Designing a minibinder against KdsC

The site on 3-deoxy-D-manno-octulosonate 8-phosphate phosphatase KdsC, from Candidatus Cloacimonadota, posed a problem of mixed chemistry. A strand bearing aromatic and aliphatic side chains lay between helices that carried charged ones. A binder had to cover nonpolar surface while finding partners for any polar groups it took out of water.

Target sequence: MMYNKKALTKPIKRLVPWNDIKLMVFDCDGVLTDGRFIYGSTNLELKHFHGHDGLGFKLLQKTDIIISVISGRGSEALERRCKDLNITYLFQNVANKLQCLDNLLKELNLIYTNVAYMGDDWNDVPVMQKVAFSAAPADAQPDVAKIVDWVSEFKGGQGAARDMINYVLTRKGIYEKTVLAYLDSIG

Starting design, a minibinder of 93 residues: MPLNLRDVVRALQAAARRYGLPIHISVRVPSEEERRLGVDYVIDIRAEDDDERLSPRTRRILRRLLRRLRRRRFTGSIEVRLDGEPAAILRRR

The predicted pose of the binder on its target:
């Protein structure tokens, strides 16, 4: 057993620098979806996404917050979803999420104090321990939920990502302004 | 001063806005083969409409921009693809 009990120790929480949050990163399975996989014939994999999360990402598009999705799996469903939502930074089939994010931060000229992250299981913990704000859905792995800064009242694929987006925008003091900008763009 | 990935993405987005190009820009990690060739990121540009390829006008505008970008220095090597076909490599120098 390679499990280290110190990995369960949640870092001492600090004041989150909300105004410095410039990148929001989401896991896919168990965050944007409910974590179930639907296999069909060869190469067919279906995912259930929630419309509330979709609008949340559209709200983020009205801000200068960069959106990224980092997934250990790959699927055409996730590619199509990100295209529909105009999410540019999509990394699939990622074995080491921390290394992927390290590399992305260098290219974006950002640091970990600029990052908010939502994940749901042990493979997200190395990232959660470095970002300024870590979050999990209501149905995340229970030990991981104890580690994060914030747990959504909504389950993965049932509004958890939207809940985090609303929370971050509110803590930055830009939620109402962002909603108004979105409404103006559709009117 | 060398351009990073964000600068390249912003330049492509600005061109899309300026010329009304109906494109989607995505960034992915390179495959093992692409990584062996020194590529750090891949930018794939496709038409917004799932059923369409990039128009000849859109391709011409993007290729012109890519020719200008190739004259610059970059923090990492980026392969740019149009409709899945290689169009340019923006190399670290």
């Amino acid at each position: 057993m390679m499990y280290n009990k110190k990995a369960l120790t949640k870092p001492i929480k600090r004041l989150v620098p909300w105004n410095d949050i410039k990148l929001m990163v989401f896991d896919c399975d168990g965050v944007l979806t409910d974590g179930r996989f639907i296999y069909g014939s060869t190469n067919l994999e279906l995912k259930h996404f929630h419309g509330h999360d979709g609008l949340g990402f559209k709200l983020l598009q009205k801000t200068d917050i960069i959106i990224s999705v980092i997934s250990g799996r790959g699927s055409e469903a996730l590619e199509r979803r990100c295209k529909d939502l105009n999410i540019t930074y999509l990394f699939q089939n990622v074995a080491n999420k921390l290394q992927c994010l390290d590399n992305l931060l260098k290219e974006l000229n950002l640091i970990y104090t600029n990052v908010a992250y939502m994940g749901d299981d042990w493979n997200d913990v190395p990232v959660m321990q470095k970002v300024a704000f870590s979050a999990a859905p209501a149905d995340a792995q229970p030990d991981v939920a104890k580690i994060v800064d914030w747990v959504s009242e909504f389950k993965g694929g049932q509004g958890a990502a939207r809940d985090m987006i609303n929370y971050v925008l509110t803590r930055k003091g830009i939620y109402e302004k962002t909603v108004l900008a979105y409404l103006d763009s559709i009117g | 001063m060398p351009l990073n990935l964000r600068d390249v993405v912003r330049a492509l987005q600005a061109a899309a806005r300026r010329y009304g190009l109906p494109i989607h820009i995505s960034v992915r990690v390179p495959s093992e083969e692409e990584r062996r060739l020194g590529v750090d990121y891949v930018i794939d540009i496709r038409a917004e409409d799932d059923d369409e390829r990039l128009s000849p006008r859109t391709r011409r505008i993007l290729r012109r921009l890519l020719r200008r970008l190739r004259r610059r220095r970059f923090t990492g090597s980026i392969e740019v693809r149009l409709d899945g076909e290689p169009a340019a490599i923006l190399r670290r120098r």

All structures and binding effects described here were computed, and none was measured in an experiment.

In the starting model, the binder's first strand paired with the target's Thr88 to Leu90 segment, and its first helix lay against target Ile66, Tyr89, Glu107 and Leu108. The loop after its second strand reached target Arg80 and Lys83. Each mutant was made from, and compared with, the best design so far, called the baseline. Mutations always refer to the binder.

1. L5I and Q13L, both in the first helix, made predicted binding far weaker, and the baseline was unchanged. Binder Leu5 had rested against target Tyr89 and Glu107, with a backbone hydrogen bond to the latter, while binder Gln13 only grazed target Thr88. The mutant could not be placed reliably on the target. Isoleucine branches closer to the backbone than leucine and may have fitted poorly at position 5, but neither mutation was tested alone.

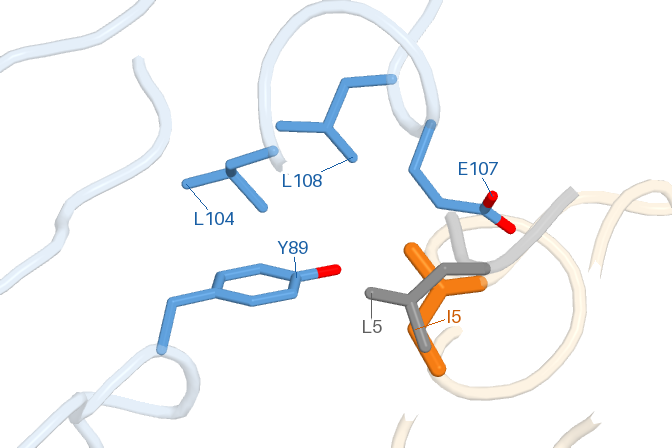
The L5I site, with the old side chain in gray, the new one in orange, and target Tyr89, Leu104, Glu107 and Leu108 in blue. Here and below, any dashes link polar atoms that lie close in one sampled model; the text counts only contacts that most of the models share.

2. With V27S in the first strand, predicted affinity fell sharply, and the mutation was dropped. Binder Val27 had formed backbone hydrogen bonds with target Thr88 and Leu90 while packing against Tyr89 and Phe91. No credible bound arrangement emerged for the mutant. Serine can make the same backbone bonds, so the likely loss was nonpolar cover for the aromatic rings.

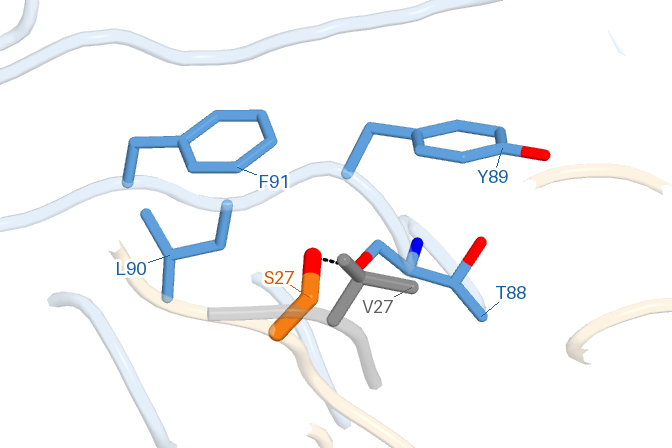
V27S beside target Thr88, Tyr89, Leu90 and Phe91.

3. H24Y, earlier in the same strand, was predicted to boost binding and entered the baseline. The histidine had touched target Lys83 and Asn86. Tyrosine kept those contacts, extended to Cys82 and Ile87, and hydrogen-bonded to the Ile87 backbone. Its longer reach and terminal hydroxyl appeared to suit a patch offering both packing surface and an available backbone group.

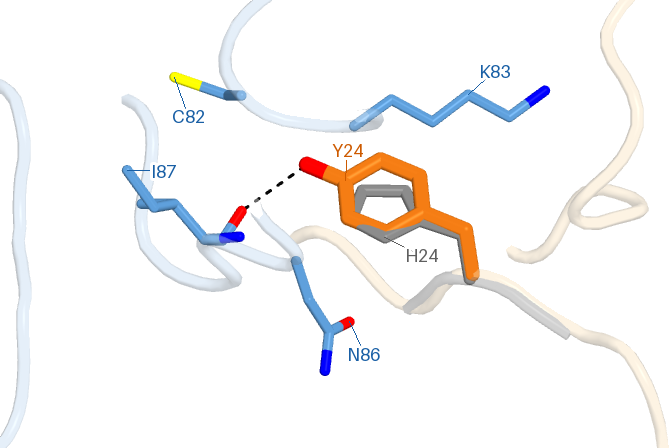
H24Y with target Cys82, Lys83, Asn86 and Ile87.

4. The loop mutation G76N was expected to enhance affinity and was carried forward. Glycine had made only marginal contact with target Glu107, whereas asparagine lay against it and formed a hydrogen bond. An amide is a good donor to a carboxylate, which plausibly explained the gain.

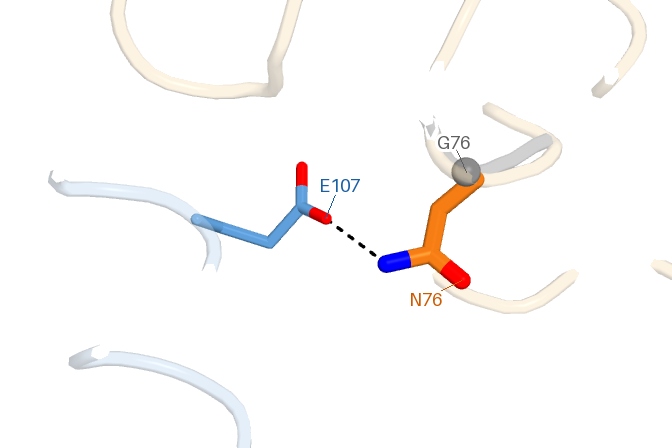
G76N next to target Glu107.

5. Combining R6F in the first helix with I25Q in the first strand was predicted to diminish binding, so neither was kept. In the baseline, binder Arg6 hydrogen-bonded to the backbones of target Glu107 and Leu108. Phenylalanine contacted target Ile66 and Leu108 but lacked those bonds. Binder position 25 also lost its backbone hydrogen bond to target Thr88. Either loss could have been responsible.

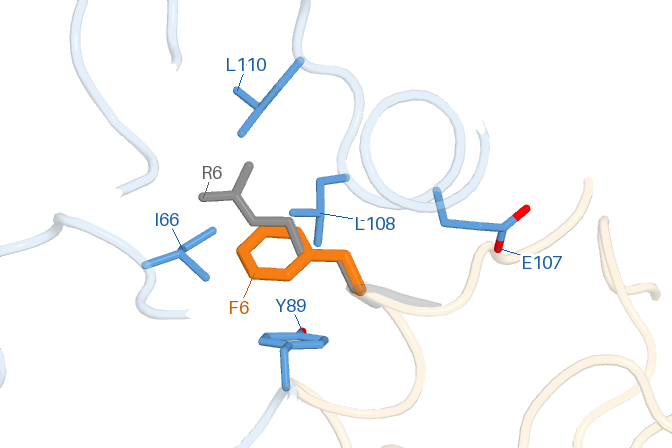
R6F among target Ile66, Tyr89, Glu107, Leu108 and Leu110.

6. The mutant carrying N4T, just before the first helix, and R28M, in the first strand, had weaker predicted binding and was set aside. Threonine preserved the hydrogen bond to the backbone of target Glu107, but packing against that residue was lost at both binder position 4 and binder Asn76. Methionine, like arginine, only brushed target Leu90 and Phe91. Looser packing around Glu107 was a possible cause, though R28M could also have contributed.

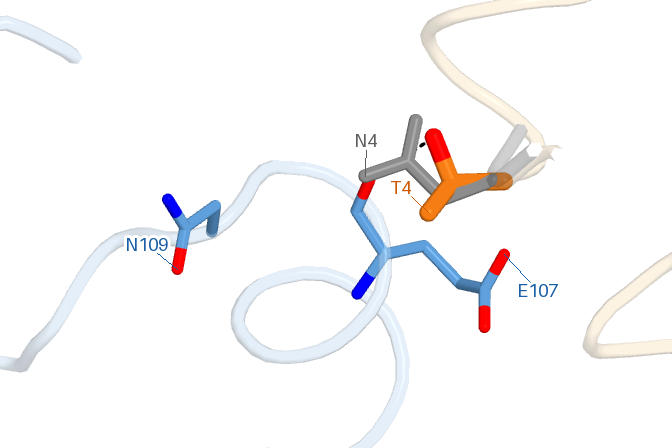
N4T near target Glu107 and Asn109.

7. R28I alone was expected to reduce affinity, and arginine stayed. Both side chains made only glancing contact with target Leu90 and Phe91, so the contacts did not explain the result. The sensitivity of this position was a further reason not to blame the previous outcome wholly on N4T.

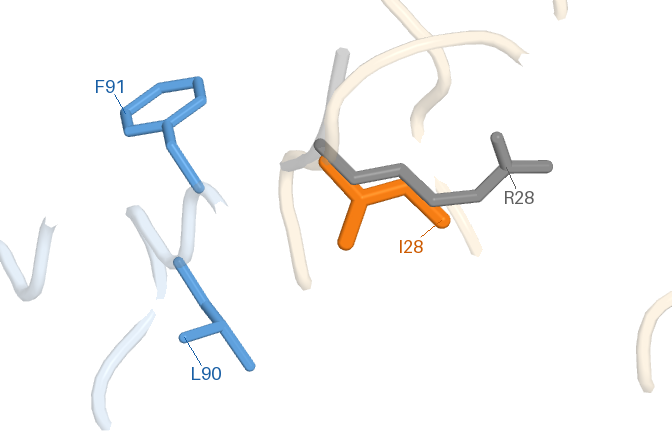
R28I alongside target Leu90 and Phe91.

8. I25P in the first strand was predicted to be damaging and was not adopted. The backbone hydrogen bond from binder Ile25 to target Thr88 disappeared, leaving only a faint contact. Proline has no amide hydrogen and restricts the backbone, so it may have distorted the strand where it met the target.

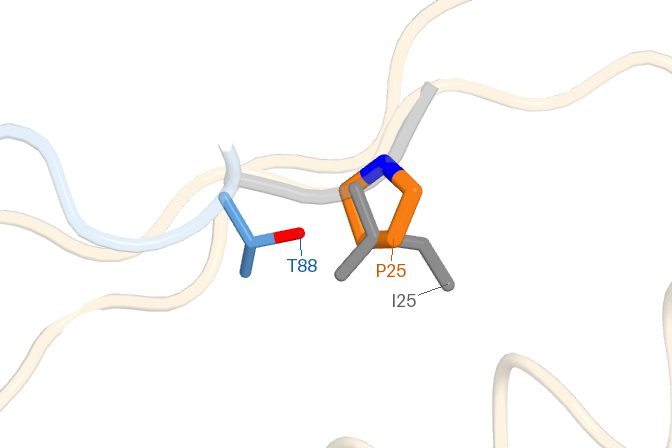
I25P opposite target Thr88.

9. E48S, in the loop after the second strand, left predicted affinity about the same, and the baseline stood. Binder Glu48 had made a backbone hydrogen bond to target Lys83 in the starting model but hardly reached it in the baseline. Serine was equally peripheral, suggesting that the negative charge here contributed little.

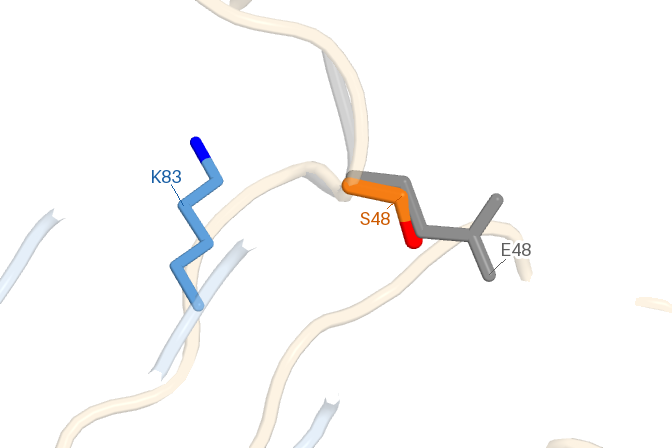
E48S near target Lys83.

10. When Y24Q and I25Y were made together in the first strand, predicted affinity fell steeply, and both were discarded. Binder Tyr24 had covered target Cys82, Lys83, Asn86 and Ile87, and the backbone of binder Ile25 had bonded to target Thr88. The mutant's placement was too uncertain to show new contacts. Removing the ring at position 24, crowding position 25, or both may have disrupted this end of the strand.

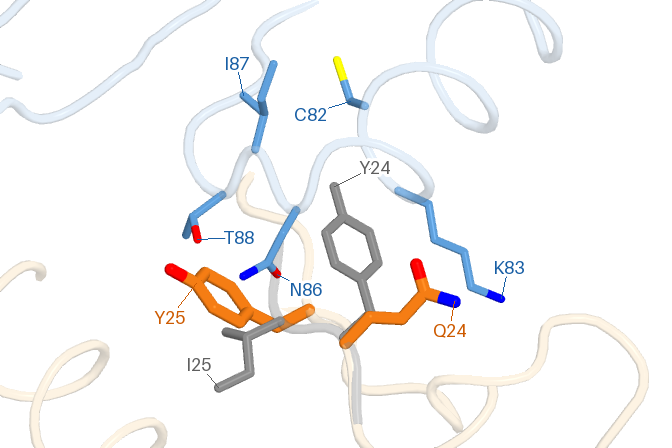
Y24Q and I25Y laid onto the earlier design's pose, with target Cys82, Lys83, Asn86, Ile87 and Thr88.

11. A47P in the second strand was predicted to be tolerated, with no clear gain, so alanine remained. The backbone hydrogen bond to target Lys83 survived, presumably because it used the carbonyl oxygen, which proline retains. Binder Asp50 was no longer close to the like-charged target Asp84, but that relief brought no evident benefit.

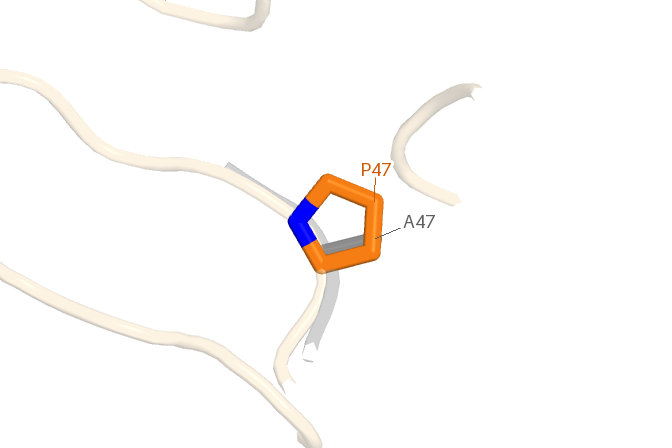
A47P, with no target residue close enough to be drawn.

12. With S26L in the first strand and V29L in the following loop, predicted affinity rose, and both joined the baseline. Serine had scarcely touched target Thr88, whereas binder Leu26 packed against target Glu79 and Leu90. Binder Leu29 maintained the contact with target Phe91, and binder Val27 gained packing against target Thr88. Broader nonpolar contact along the strand probably helped, although the two contributions were not separated.

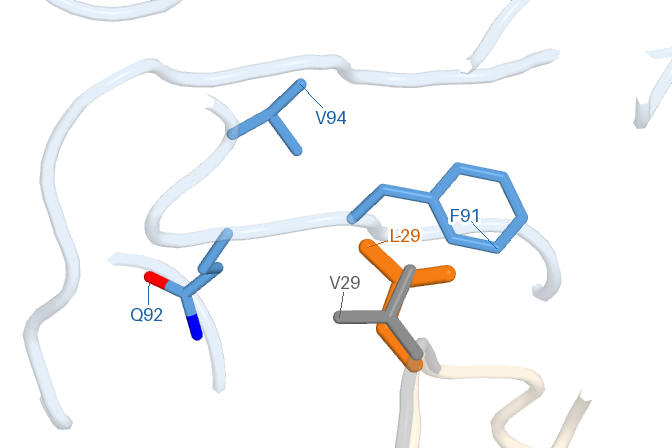
V29L with target Phe91, Gln92 and Val94.

13. E48Y made no appreciable difference to predicted binding and was not retained. Tyrosine settled against target Asn86 in place of glutamate's slight contact with Lys83. Together with E48S, this suggested a permissive loop position, where an added contact need not improve the design.

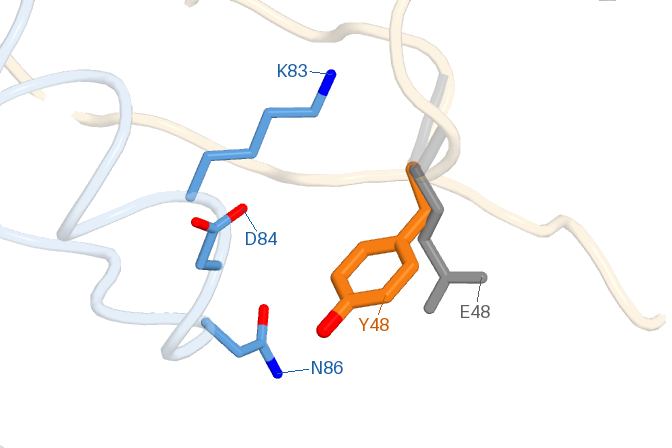
E48Y beside target Lys83, Asp84 and Asn86.

14. V27H was predicted to be severely damaging, and valine stayed. Binder Val27 had combined backbone pairing with packing against target Thr88, Tyr89 and Phe91, and the mutant gave no dependable model of the complex. Histidine is larger than valine and serine is smaller, but both are more polar. Their shared outcome pointed to a need for a compact nonpolar side chain.

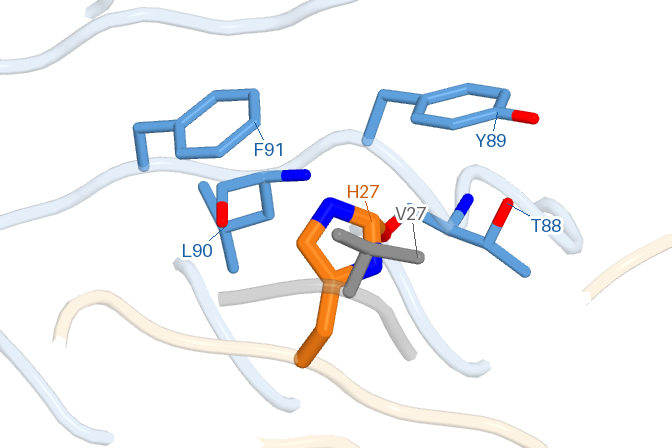
V27H with target Thr88, Tyr89, Leu90 and Phe91.

15. After L29I, predicted binding was essentially unchanged, and the baseline kept leucine. Both isomers lay against target Phe91, as valine had originally. This loop position seemed to accept aliphatic side chains with different branching.

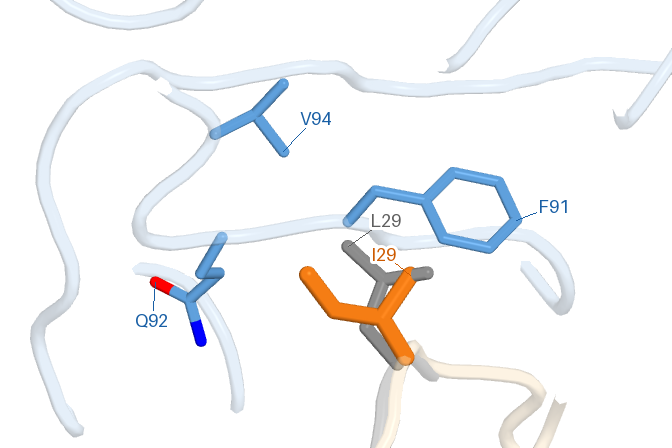
L29I near target Phe91, Gln92 and Val94.

16. The adjacent strand mutations I25E and L26E were expected to reduce affinity greatly and were rejected. Binder Ile25 had supplied a backbone bond to target Thr88, and binder Leu26 had covered target Glu79 and Leu90. No trustworthy binding geometry was found for the mutant. A carboxylate at position 26 could have repelled Glu79 and matched Leu90 poorly, but the effect of I25E could not be separated from it.

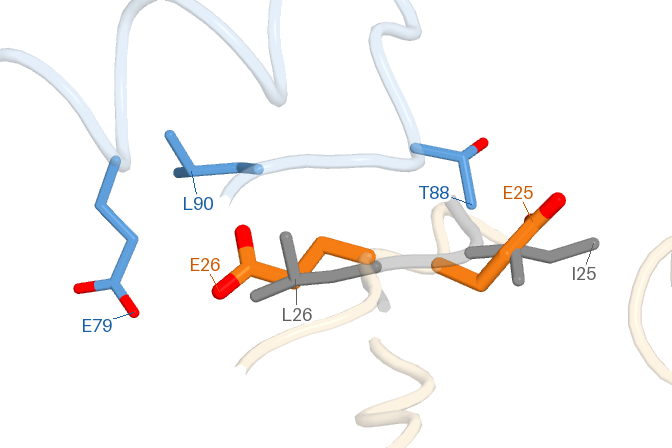
L26E and I25E with target Glu79, Thr88 and Leu90.

17. A47W left predicted affinity roughly level and was not carried forward. Tryptophan preserved the backbone hydrogen bond to target Lys83 and added no contact. The similar behavior of alanine, proline and tryptophan suggested that this position engaged the target through its main chain alone.

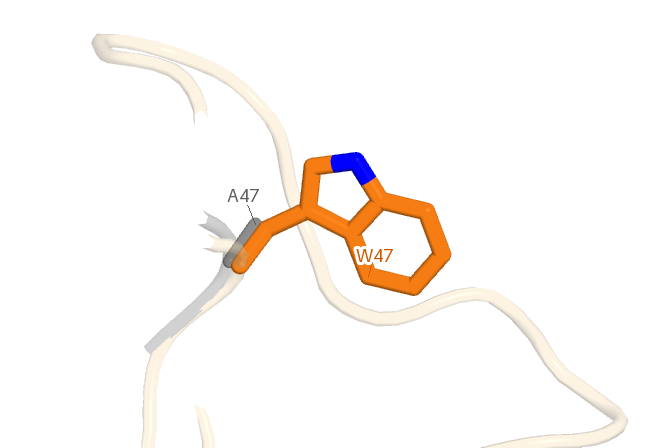
A47W, with no target residue within drawing range.

18. For L26F, predicted binding was weaker, so leucine was retained. Phenylalanine still touched target Glu79 but lost the contact with target Leu90. The rigid, flat ring apparently could not fit against both as leucine had, indicating that shape mattered as well as hydrophobicity.

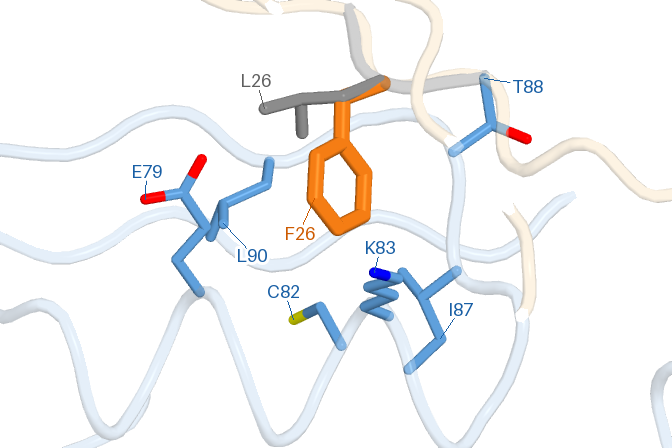
L26F among target Glu79, Cys82, Lys83, Ile87, Thr88 and Leu90.

The best design was mutant 12, which carried H24Y, S26L, V29L and G76N. Its predicted binding was far stronger than that of the starting design, and its interface was modelled with confidence.

Final sequence: MPLNLRDVVRALQAAARRYGLPIYILVRLPSEEERRLGVDYVIDIRAEDDDERLSPRTRRILRRLLRRLRRRRFTNSIEVRLDGEPAAILRRR

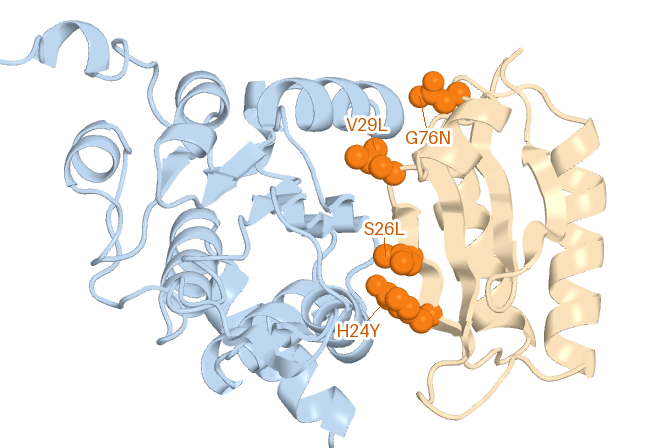
The final complex, with the target in pale blue, the binder in pale orange, and side chains that differ from the start as orange spheres.

The predictions favored a binder strand paired with target Thr88 and Leu90 and lined with side chains shaped to the neighboring surface. Binder position 27 called for a compact nonpolar residue, valine, against target Tyr89 and Phe91. Tyrosine at position 24 combined packing with a hydrogen bond to the backbone of target Ile87. Leucine at position 26 spanned target Glu79 and Leu90, and either leucine or isoleucine at position 29 covered target Phe91.

Around target Glu107, the models favored hydrogen bonds supported by packing. Asparagine at binder position 76 was predicted to be advantageous on its own, while the case for keeping binder Asn4, Leu5 and Arg6 rested on paired mutations. Binder Val9, Tyr41 and Thr75 also contacted the target, and binder Asp50 formed salt bridges with target Arg80 and Lys83, but none of these was varied.

The predictions argued against polar residues at binder position 27, phenylalanine at 26, proline at 25, isoleucine at 28, and a pair of acidic residues at 25 and 26. Every mutant that replaced Ile25 had weaker predicted binding, though only proline was tested alone. Positions 47 and 48 accepted very different side chains without a predicted gain.